# Fitting a nanobody to a helical face of eL18

How can a binder cover greasy side chains while accommodating the charges beside them? This site on large ribosomal subunit protein eL18 mixes methionine, leucine and phenylalanine with arginines and glutamates.

Target sequence: MPPNPTGPTNVELRMLIRFLRRAANEYKAAIWDYVADLLEKPTRRRVEVNVGKINRLVNDGDVVVVPGKVLGYGVLSKRVTIAAWSFSRGALDAIKKAGAEAITIPELVRRNNKGSNVKIII

Starting nanobody: EVQLVESGGGLVQPGGSLRLSCAASGFSLNDFFMYWVRQAPGKGLEWVSEIIARLDYWKYADSVEGRFTISRDNAKNTLYLQMNSLRPEDTAVYYCAKGTFDQPRDVNYIDSRGQGTLVTVSS

The two are predicted to dock like this:
């Protein structure tokens, strides 16, 4: 018997992926298809990014999307807007202390339909 | 077994308010993209608002943004549309609808809807 795929069985994640596919088509914005592709990976292959890596890759005022989970290791000192599938408690604490902002991916799409100037961090 | 029952329509003067309700049974509102659509006399269906409960996401047609508010009560499995600052052009039969996952604003892909509730905005 083959093992079940480790793809998304979470209802919220499946709905997010469908939301992103619709957004990509509606706004002619390939970034949302790309984010959806990365989120469709099995859990063990999904993106996980520490705040320290984000800090090294951004400037103040940047907007980033992490198509996966943001973790709390390292230091965040930049005032950045970070959209992600999920945030660890340590990540949320670090973001708050930096005066940065954590948002959901649907909220990012609402704010910026085409994803212009959004940095993808993997 | 899927049923949607709209209520709360009526006659109201321009500038007035109404709150529509949609009681759903046979499925959970949280598991689908849900919509309010309307049909004005002699016209086709028009998308009004959507809610994607699990994503904490909602959107409105440009013609109603700022005046209408979509919401839900999970315990009652009921969808609401609060309509403020009503105008004569809002006159229509209003339906709540359960859409497919792929094309939520395409009225041709509506899986189920109720019989509707009439809203008449007239002086």
């Amino acid at each position: 018997m083959p093992p079940n795929p480790t793809g998304p069985t979470n209802v919220e994640l499946r709905m997010l992926i469908r939301f992103l596919r619709r957004a990509a088509n509606e706004y002619k914005a390939a970034i949302w298809d790309y984010v959806a592709d990365l989120l469709e990976k099995p859990t063990r292959r999904r993106v996980e990014v520490n705040v320290g890596k984000i800090n090294r890759l951004v400037n103040d005022g940047d907007v980033v999307v992490v198509p996966g989970k943001v973790l709390g290791y390292g230091v965040l000192s930049k005032r950045v807007t970070i959209a992600a599938w999920s945030f660890s408690r340590g990540a949320l604490d670090a973001i708050k202390k930096a005066g940065a902002e954590a948002i959901t991916i649907p909220e990012l799409v609402r704010r910026n339909n085409k994803g212009s100037n959004v940095k993808i961090i993997i | 077994e899927v049923q949607l029952v709209e209520s709360g329509g009526g006659l109201v003067q321009p500038g007035g308010s109404l709150r529509l309700s949609c009681a759903a049974s046979g499925f959970s509102l949280n598991d689908f993209f849900m919509y309010w659509v309307r049909q004005a006399p002699g016209k086709g269906l028009e998308w009004v608002s959507e809610i994607i409960a699990r994503l904490d996401y909602w959107k409105y047609a440009d013609s109603v943004e700022g005046r209408f508010t979509i919401s839900r009560d999970n315990a009652k499995n009921t969808l609401y549309l609060q309509m403020n600052s009503l105008r004569p052009e809002d006159t229509a039969v209003y339906y709540c609808a359960k859409g497919t996952f792929d094309q939520p604003r395409d009225v041709n892909y509506i899986d189920s809807r109720g019989q509707g509730t009439l809203v008449t905005v007239s002086s």

All structures and binding changes here are computational predictions, not observations. Numbering is sequential along each chain. Each design is compared with the parent, the best so far, which stays unless outperformed.

## Y57I + K59R

What do these CDR2 substitutions do? They are predicted to be very harmful. In the parent, Tyr57 lies against target Phe19, Pro106 and Arg110, while Lys59 hydrogen-bonds to target Tyr27. The design has no reliable pose, perhaps because isoleucine cannot span the ring's footprint.

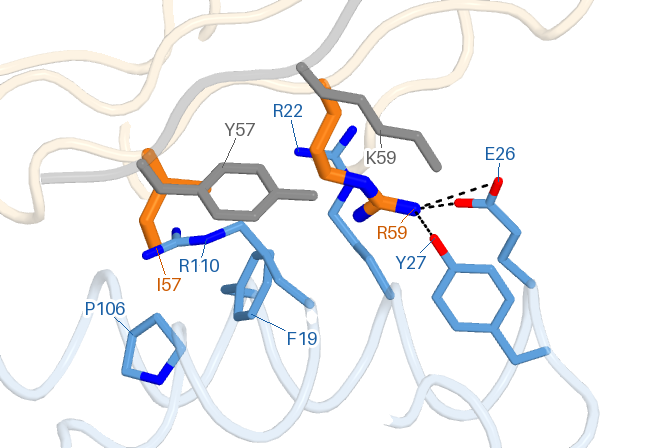
Y57I + K59R near target Phe19, Tyr27 and Arg110, with old side chains gray, new ones orange and target residues blue. Throughout, dashed lines are the polar contacts of just the one model drawn; some don't hold up in repeat predictions, and the text doesn't count them.

## E50D + D102Q + P104D

Does rearranging acidic groups help? The design underperforms badly in silico. The parent meets target Arg22 through a Glu50 salt bridge and Pro104 packing; its Asp102 has no steady partner. No dependable pose remains to separate the effects.

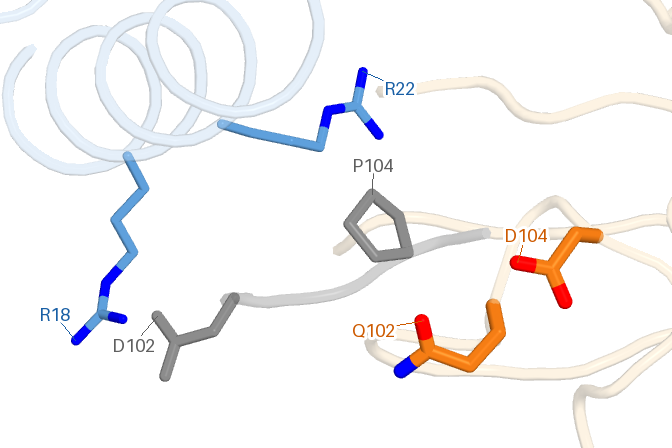
P104D + D102Q overlaid on the parent's pose, near target Arg18 and Arg22.

## R54G + Y57T

How does a trimmer CDR2 fare? It underperforms severely in silico and cannot be placed confidently. Glycine removes the side chain covering target Glu12 and Met15, and threonine removes the ring over target Phe19, probably sacrificing packing.

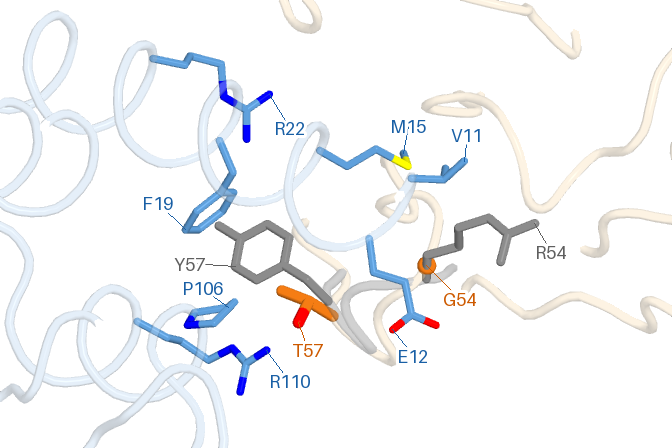
R54G + Y57T on the parent's pose, beside target Glu12, Met15 and Phe19.

## F32H + F101L

What if these phenylalanines go? The design outperforms in silico and becomes the parent. In CDR3, Phe101 rested on target Met15 and Arg18; Leu101 only grazes target Arg22. Binder position 32 stays peripheral, while Phe33 gains packing against target Arg22, suggesting that the interface settles differently.

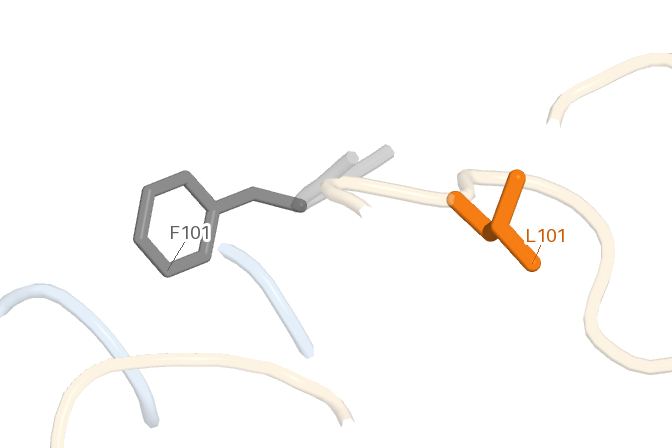
F101L with the old binder overlaid on the new pose and no target residue near enough to draw.

## L55W + D102W

Are tryptophans useful here? The pair is predicted to be very harmful, leaving no trustworthy pose. Binder Leu55 nestles among target Leu16, Phe19 and Pro106, where tryptophan may be too bulky. Binder Asp102 only brushed target Arg22.

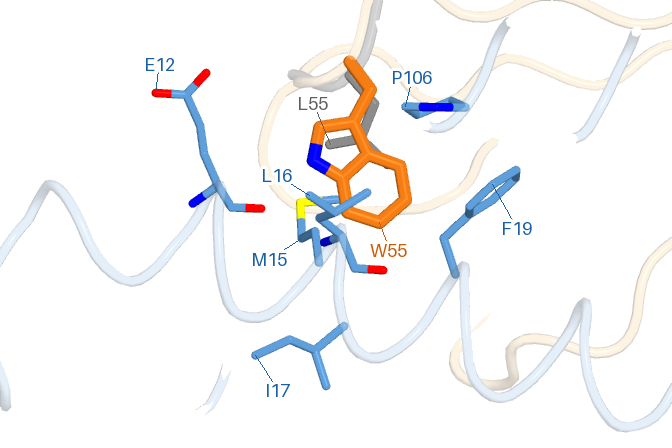
L55W on the parent's pose, among target Leu16, Phe19 and Pro106.

## R54I + Q103D

What about a more negative binder? These substitutions are predicted to be helpful and are kept. Ile54 covers target Val11, Glu12 and Met15 as arginine did, plausibly matching their nonpolar portions better. Binder Asp31 gains contact with target Val11, while Asp103 loses glutamine's faint contacts.

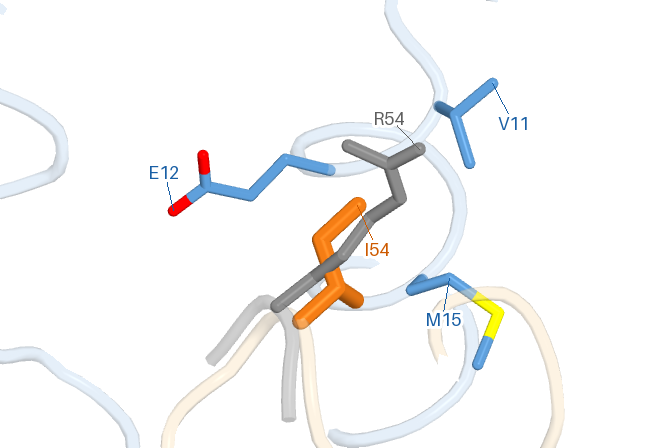
R54I beside target Val11, Glu12 and Met15.

## H32Y + I54M + N108D

How does changing every CDR turn out? The design underperforms in silico. Met54 keeps isoleucine's partners, and Tyr32 and Asp108 make little or no contact. Binder Leu101 gains a backbone hydrogen bond to target Arg18, but Asp31 leaves target Val11. These contacts offer no clear cause.

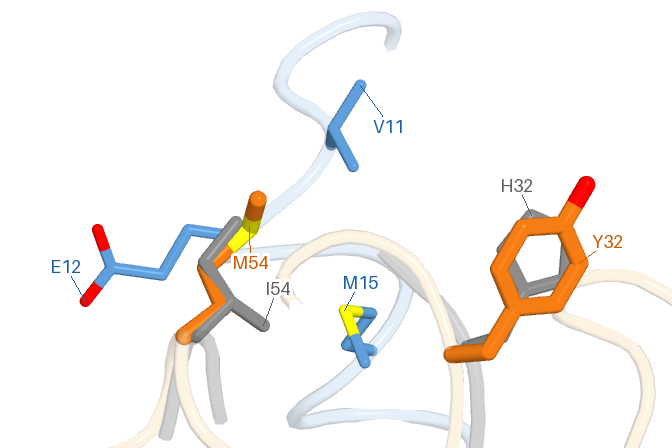
I54M + H32Y near target Val11, Glu12 and Met15.

## F33T + Y57E + W58E

Can polar residues replace these rings? The exchange is predicted to be highly harmful. Binder Phe33 and Tyr57 both pressed against target Phe19, while Trp58 skimmed target Arg110. No convincing pose emerges, possibly because so much nonpolar surface disappears.

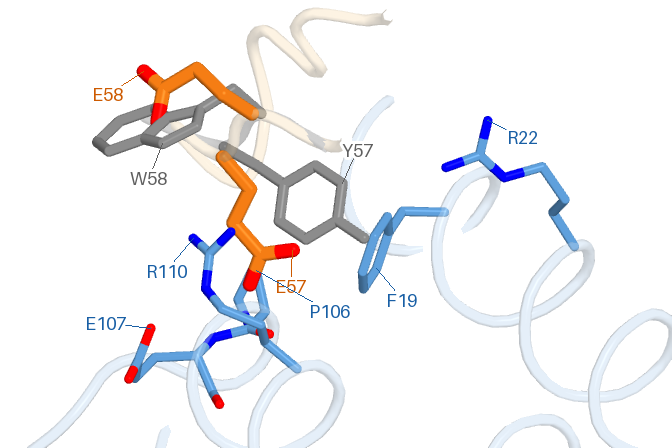
Y57E + W58E on the parent's pose, near target Phe19, Pro106 and Arg110.

## Y35L + Y57M + W58Y

What about uncharged replacements? They underperform greatly in silico. Met57 retains tyrosine's partners, but binder positions 35 and 58 lose their light contacts. Ile52 also leaves target Phe19 and Ile54 leaves target Val11, suggesting a looser CDR2 fit.

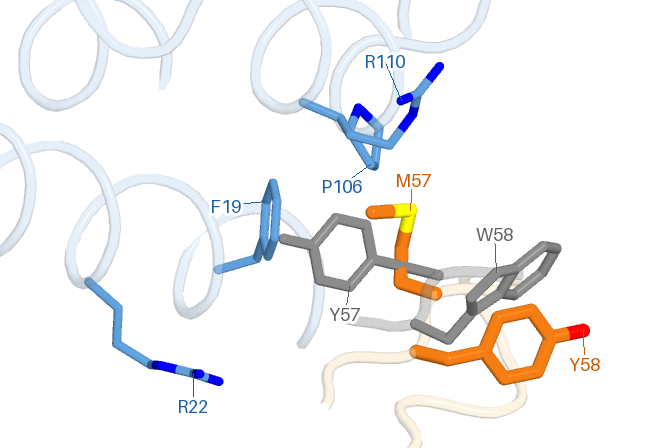
Y57M + W58Y near target Phe19, Pro106 and Arg110.

## F33A + I54F

Can aromatic bulk move from CDR1 to CDR2? The move is predicted to be very harmful. Ala33 abandons target Met15, Arg18, Phe19 and Arg22, and Phe54 misses target Val11. Gains elsewhere, including a salt bridge from Asp102 to target Arg18, apparently cannot compensate.

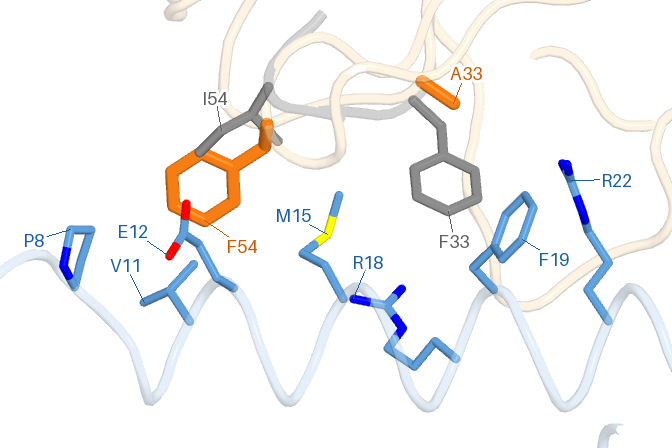
I54F + F33A with target Val11, Met15, Arg18 and Phe19.

## L55W + V107L

How does tryptophan fare in different company? The design underperforms sharply in silico. Trp55 keeps leucine's partners and hydrogen-bonds to target Glu12, but Ile54 loses target Val11 and Met15, suggesting that the larger ring displaces its neighbor. Binder position 107 remains without steady contact.

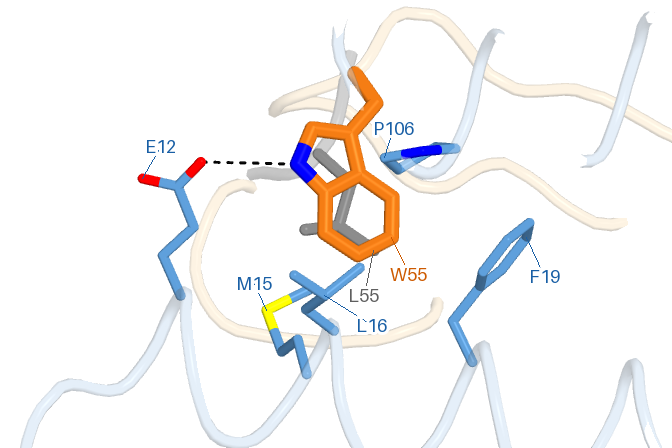
L55W among target Glu12, Met15, Leu16 and Phe19.

## F33Q + W58T + V107R

Does added polarity pay? Here it is predicted to be strongly harmful. Gln33 trades broad packing for a hydrogen bond to target Arg22, perhaps a poor bargain. Thr58 loses a glancing contact with target Arg110, and Arg107 scarcely reaches target Asn25.

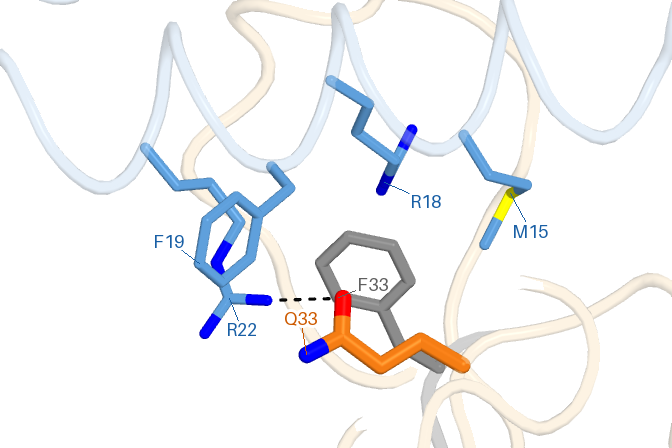
F33Q near target Met15, Arg18, Phe19 and Arg22.

## F33S + I54M

What do serine and methionine do together? They outperform by a wide margin in silico and carry forward. Ser33 surrenders the ring's packing, while Met54 keeps isoleucine's partners. Binder Trp58 now rests on target Arg110 and Leu101 on target Met15 and Arg22, although contacts with target Val11 (from Asp31) and Tyr27 (from Lys59) disappear.

A small polar residue may let neighboring loops settle closer. Yet the alanine and threonine designs, with other substitutions alongside, underperform, so shrinking position 33 is no guarantee.

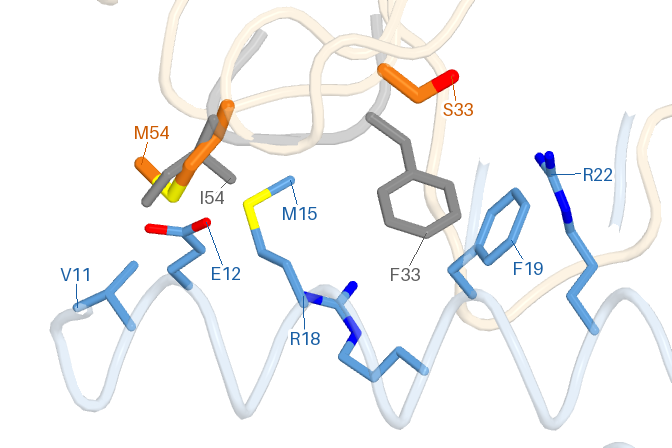
I54M + F33S with target Val11, Met15, Phe19 and Arg22.

## M54I + T100D + D103Q

What if isoleucine returns and a CDR3 acid moves? The combination is predicted to be helpful and becomes the parent. Where threonine made only faint contact, Asp100 forms a salt bridge with target Arg18, a plausible source of improvement. Ile54 keeps methionine's partners, Asp31 regains target Val11, and Gln103 stays marginal.

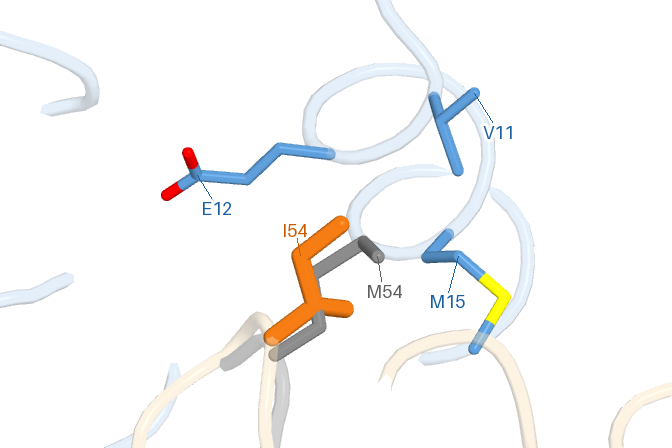
M54I beside target Val11, Glu12 and Met15.

## Y35F + L55T

Does removing one hydroxyl and adding another matter? The design underperforms heavily in silico, with no credible pose. Binder Tyr35 only skimmed target Arg22, whereas Leu55 sat among target Met15, Leu16, Phe19 and Pro106. Threonine may be too short and polar for that patch.

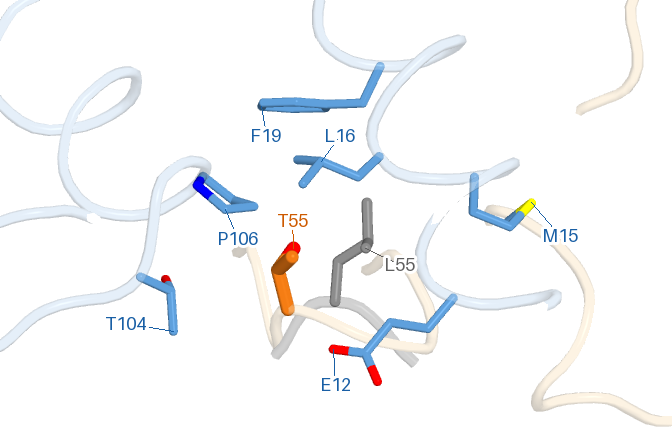
L55T on the parent's pose, among target Met15, Leu16, Phe19 and Pro106.

## D31W + L55Y

How do these aromatics perform? They are predicted to be very harmful. Trp31 extends from target Val11 to Glu12. Tyr55 hydrogen-bonds to the target backbone at Glu12 and Leu16 but loses Phe19, and binder Ile54 leaves target Val11. The new bonds seem a poor replacement for leucine's fit.

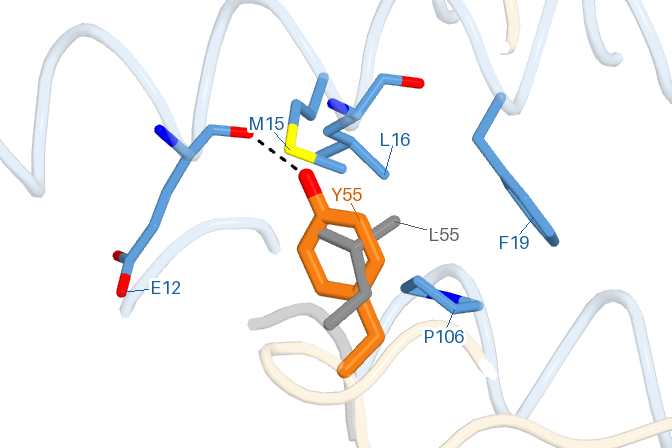
L55Y near target Glu12, Leu16 and Phe19.

## E50D + W58Y

What do conservative substitutions bring? These underperform drastically in silico. Asp50 preserves the salt bridge to target Arg22, and Tyr58 still lies against target Arg110. Both side chains are smaller, but the contacts do not explain the result.

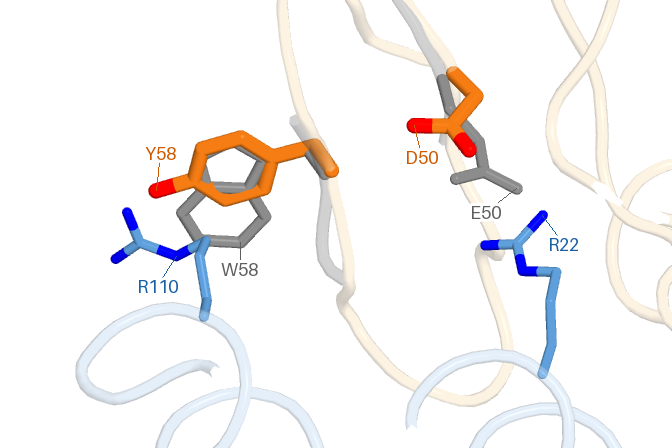
W58Y + E50D with target Arg22 and Arg110.

## S33F + Y35M

What if phenylalanine returns alongside a methionine? The pair is predicted to be harmful. Phe33, like serine, merely brushes target Met15 and Arg22, and Met35 loses tyrosine's faint contact. Ile52 leaves target Phe19 and Arg105 loses its hydrogen bond to target Tyr27, suggesting disturbed seating.

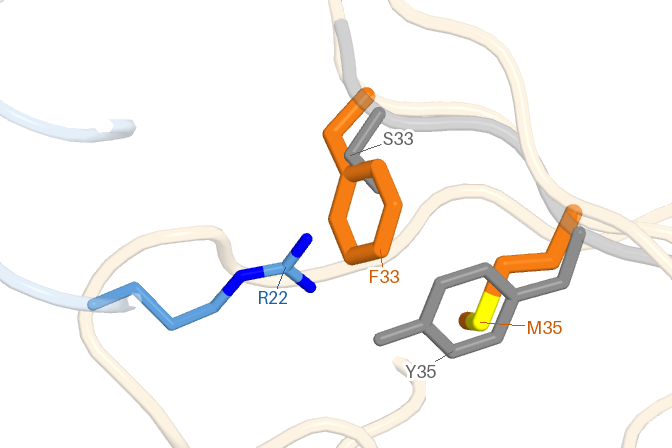
S33F + Y35M near target Arg22.

## What does this target want?

The best design carries F32H + F33S + R54I + T100D + F101L and far outperforms the start in silico, with a confidently modelled interface.

Final sequence: EVQLVESGGGLVQPGGSLRLSCAASGFSLNDHSMYWVRQAPGKGLEWVSEIIAILDYWKYADSVEGRFTISRDNAKNTLYLQMNSLRPEDTAVYYCAKGDLDQPRDVNYIDSRGQGTLVTVSS

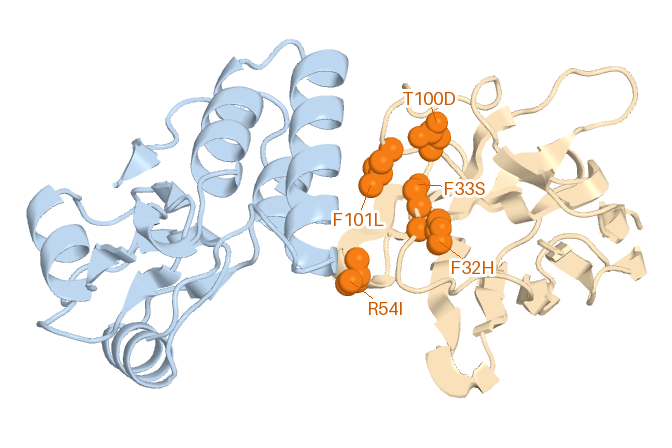
The final complex, with the target pale blue, the binder pale orange and side chains differing from the start as orange spheres.

The predictions favor a nonpolar CDR2 core: Ile52 on target Phe19, Ile54 across target Val11, Glu12 and Met15, and Leu55 among target Met15, Leu16, Phe19 and Pro106. The binder's aromatic Tyr57 and Trp58 extend this surface to target Arg110, while Leu101 covers target Met15, Arg18 and Arg22.

Around that core they favor complementary charges: Glu50 for target Arg22, Asp100 and Asp102 for target Arg18, and Arg105 for target Glu26. Serine appears to suit binder position 33 in this setting.

They disfavor designs that put large rings or threonine at binder position 55, replace Tyr57 or Trp58, or shorten Glu50. Because every design combines substitutions, these individual preferences remain inferences.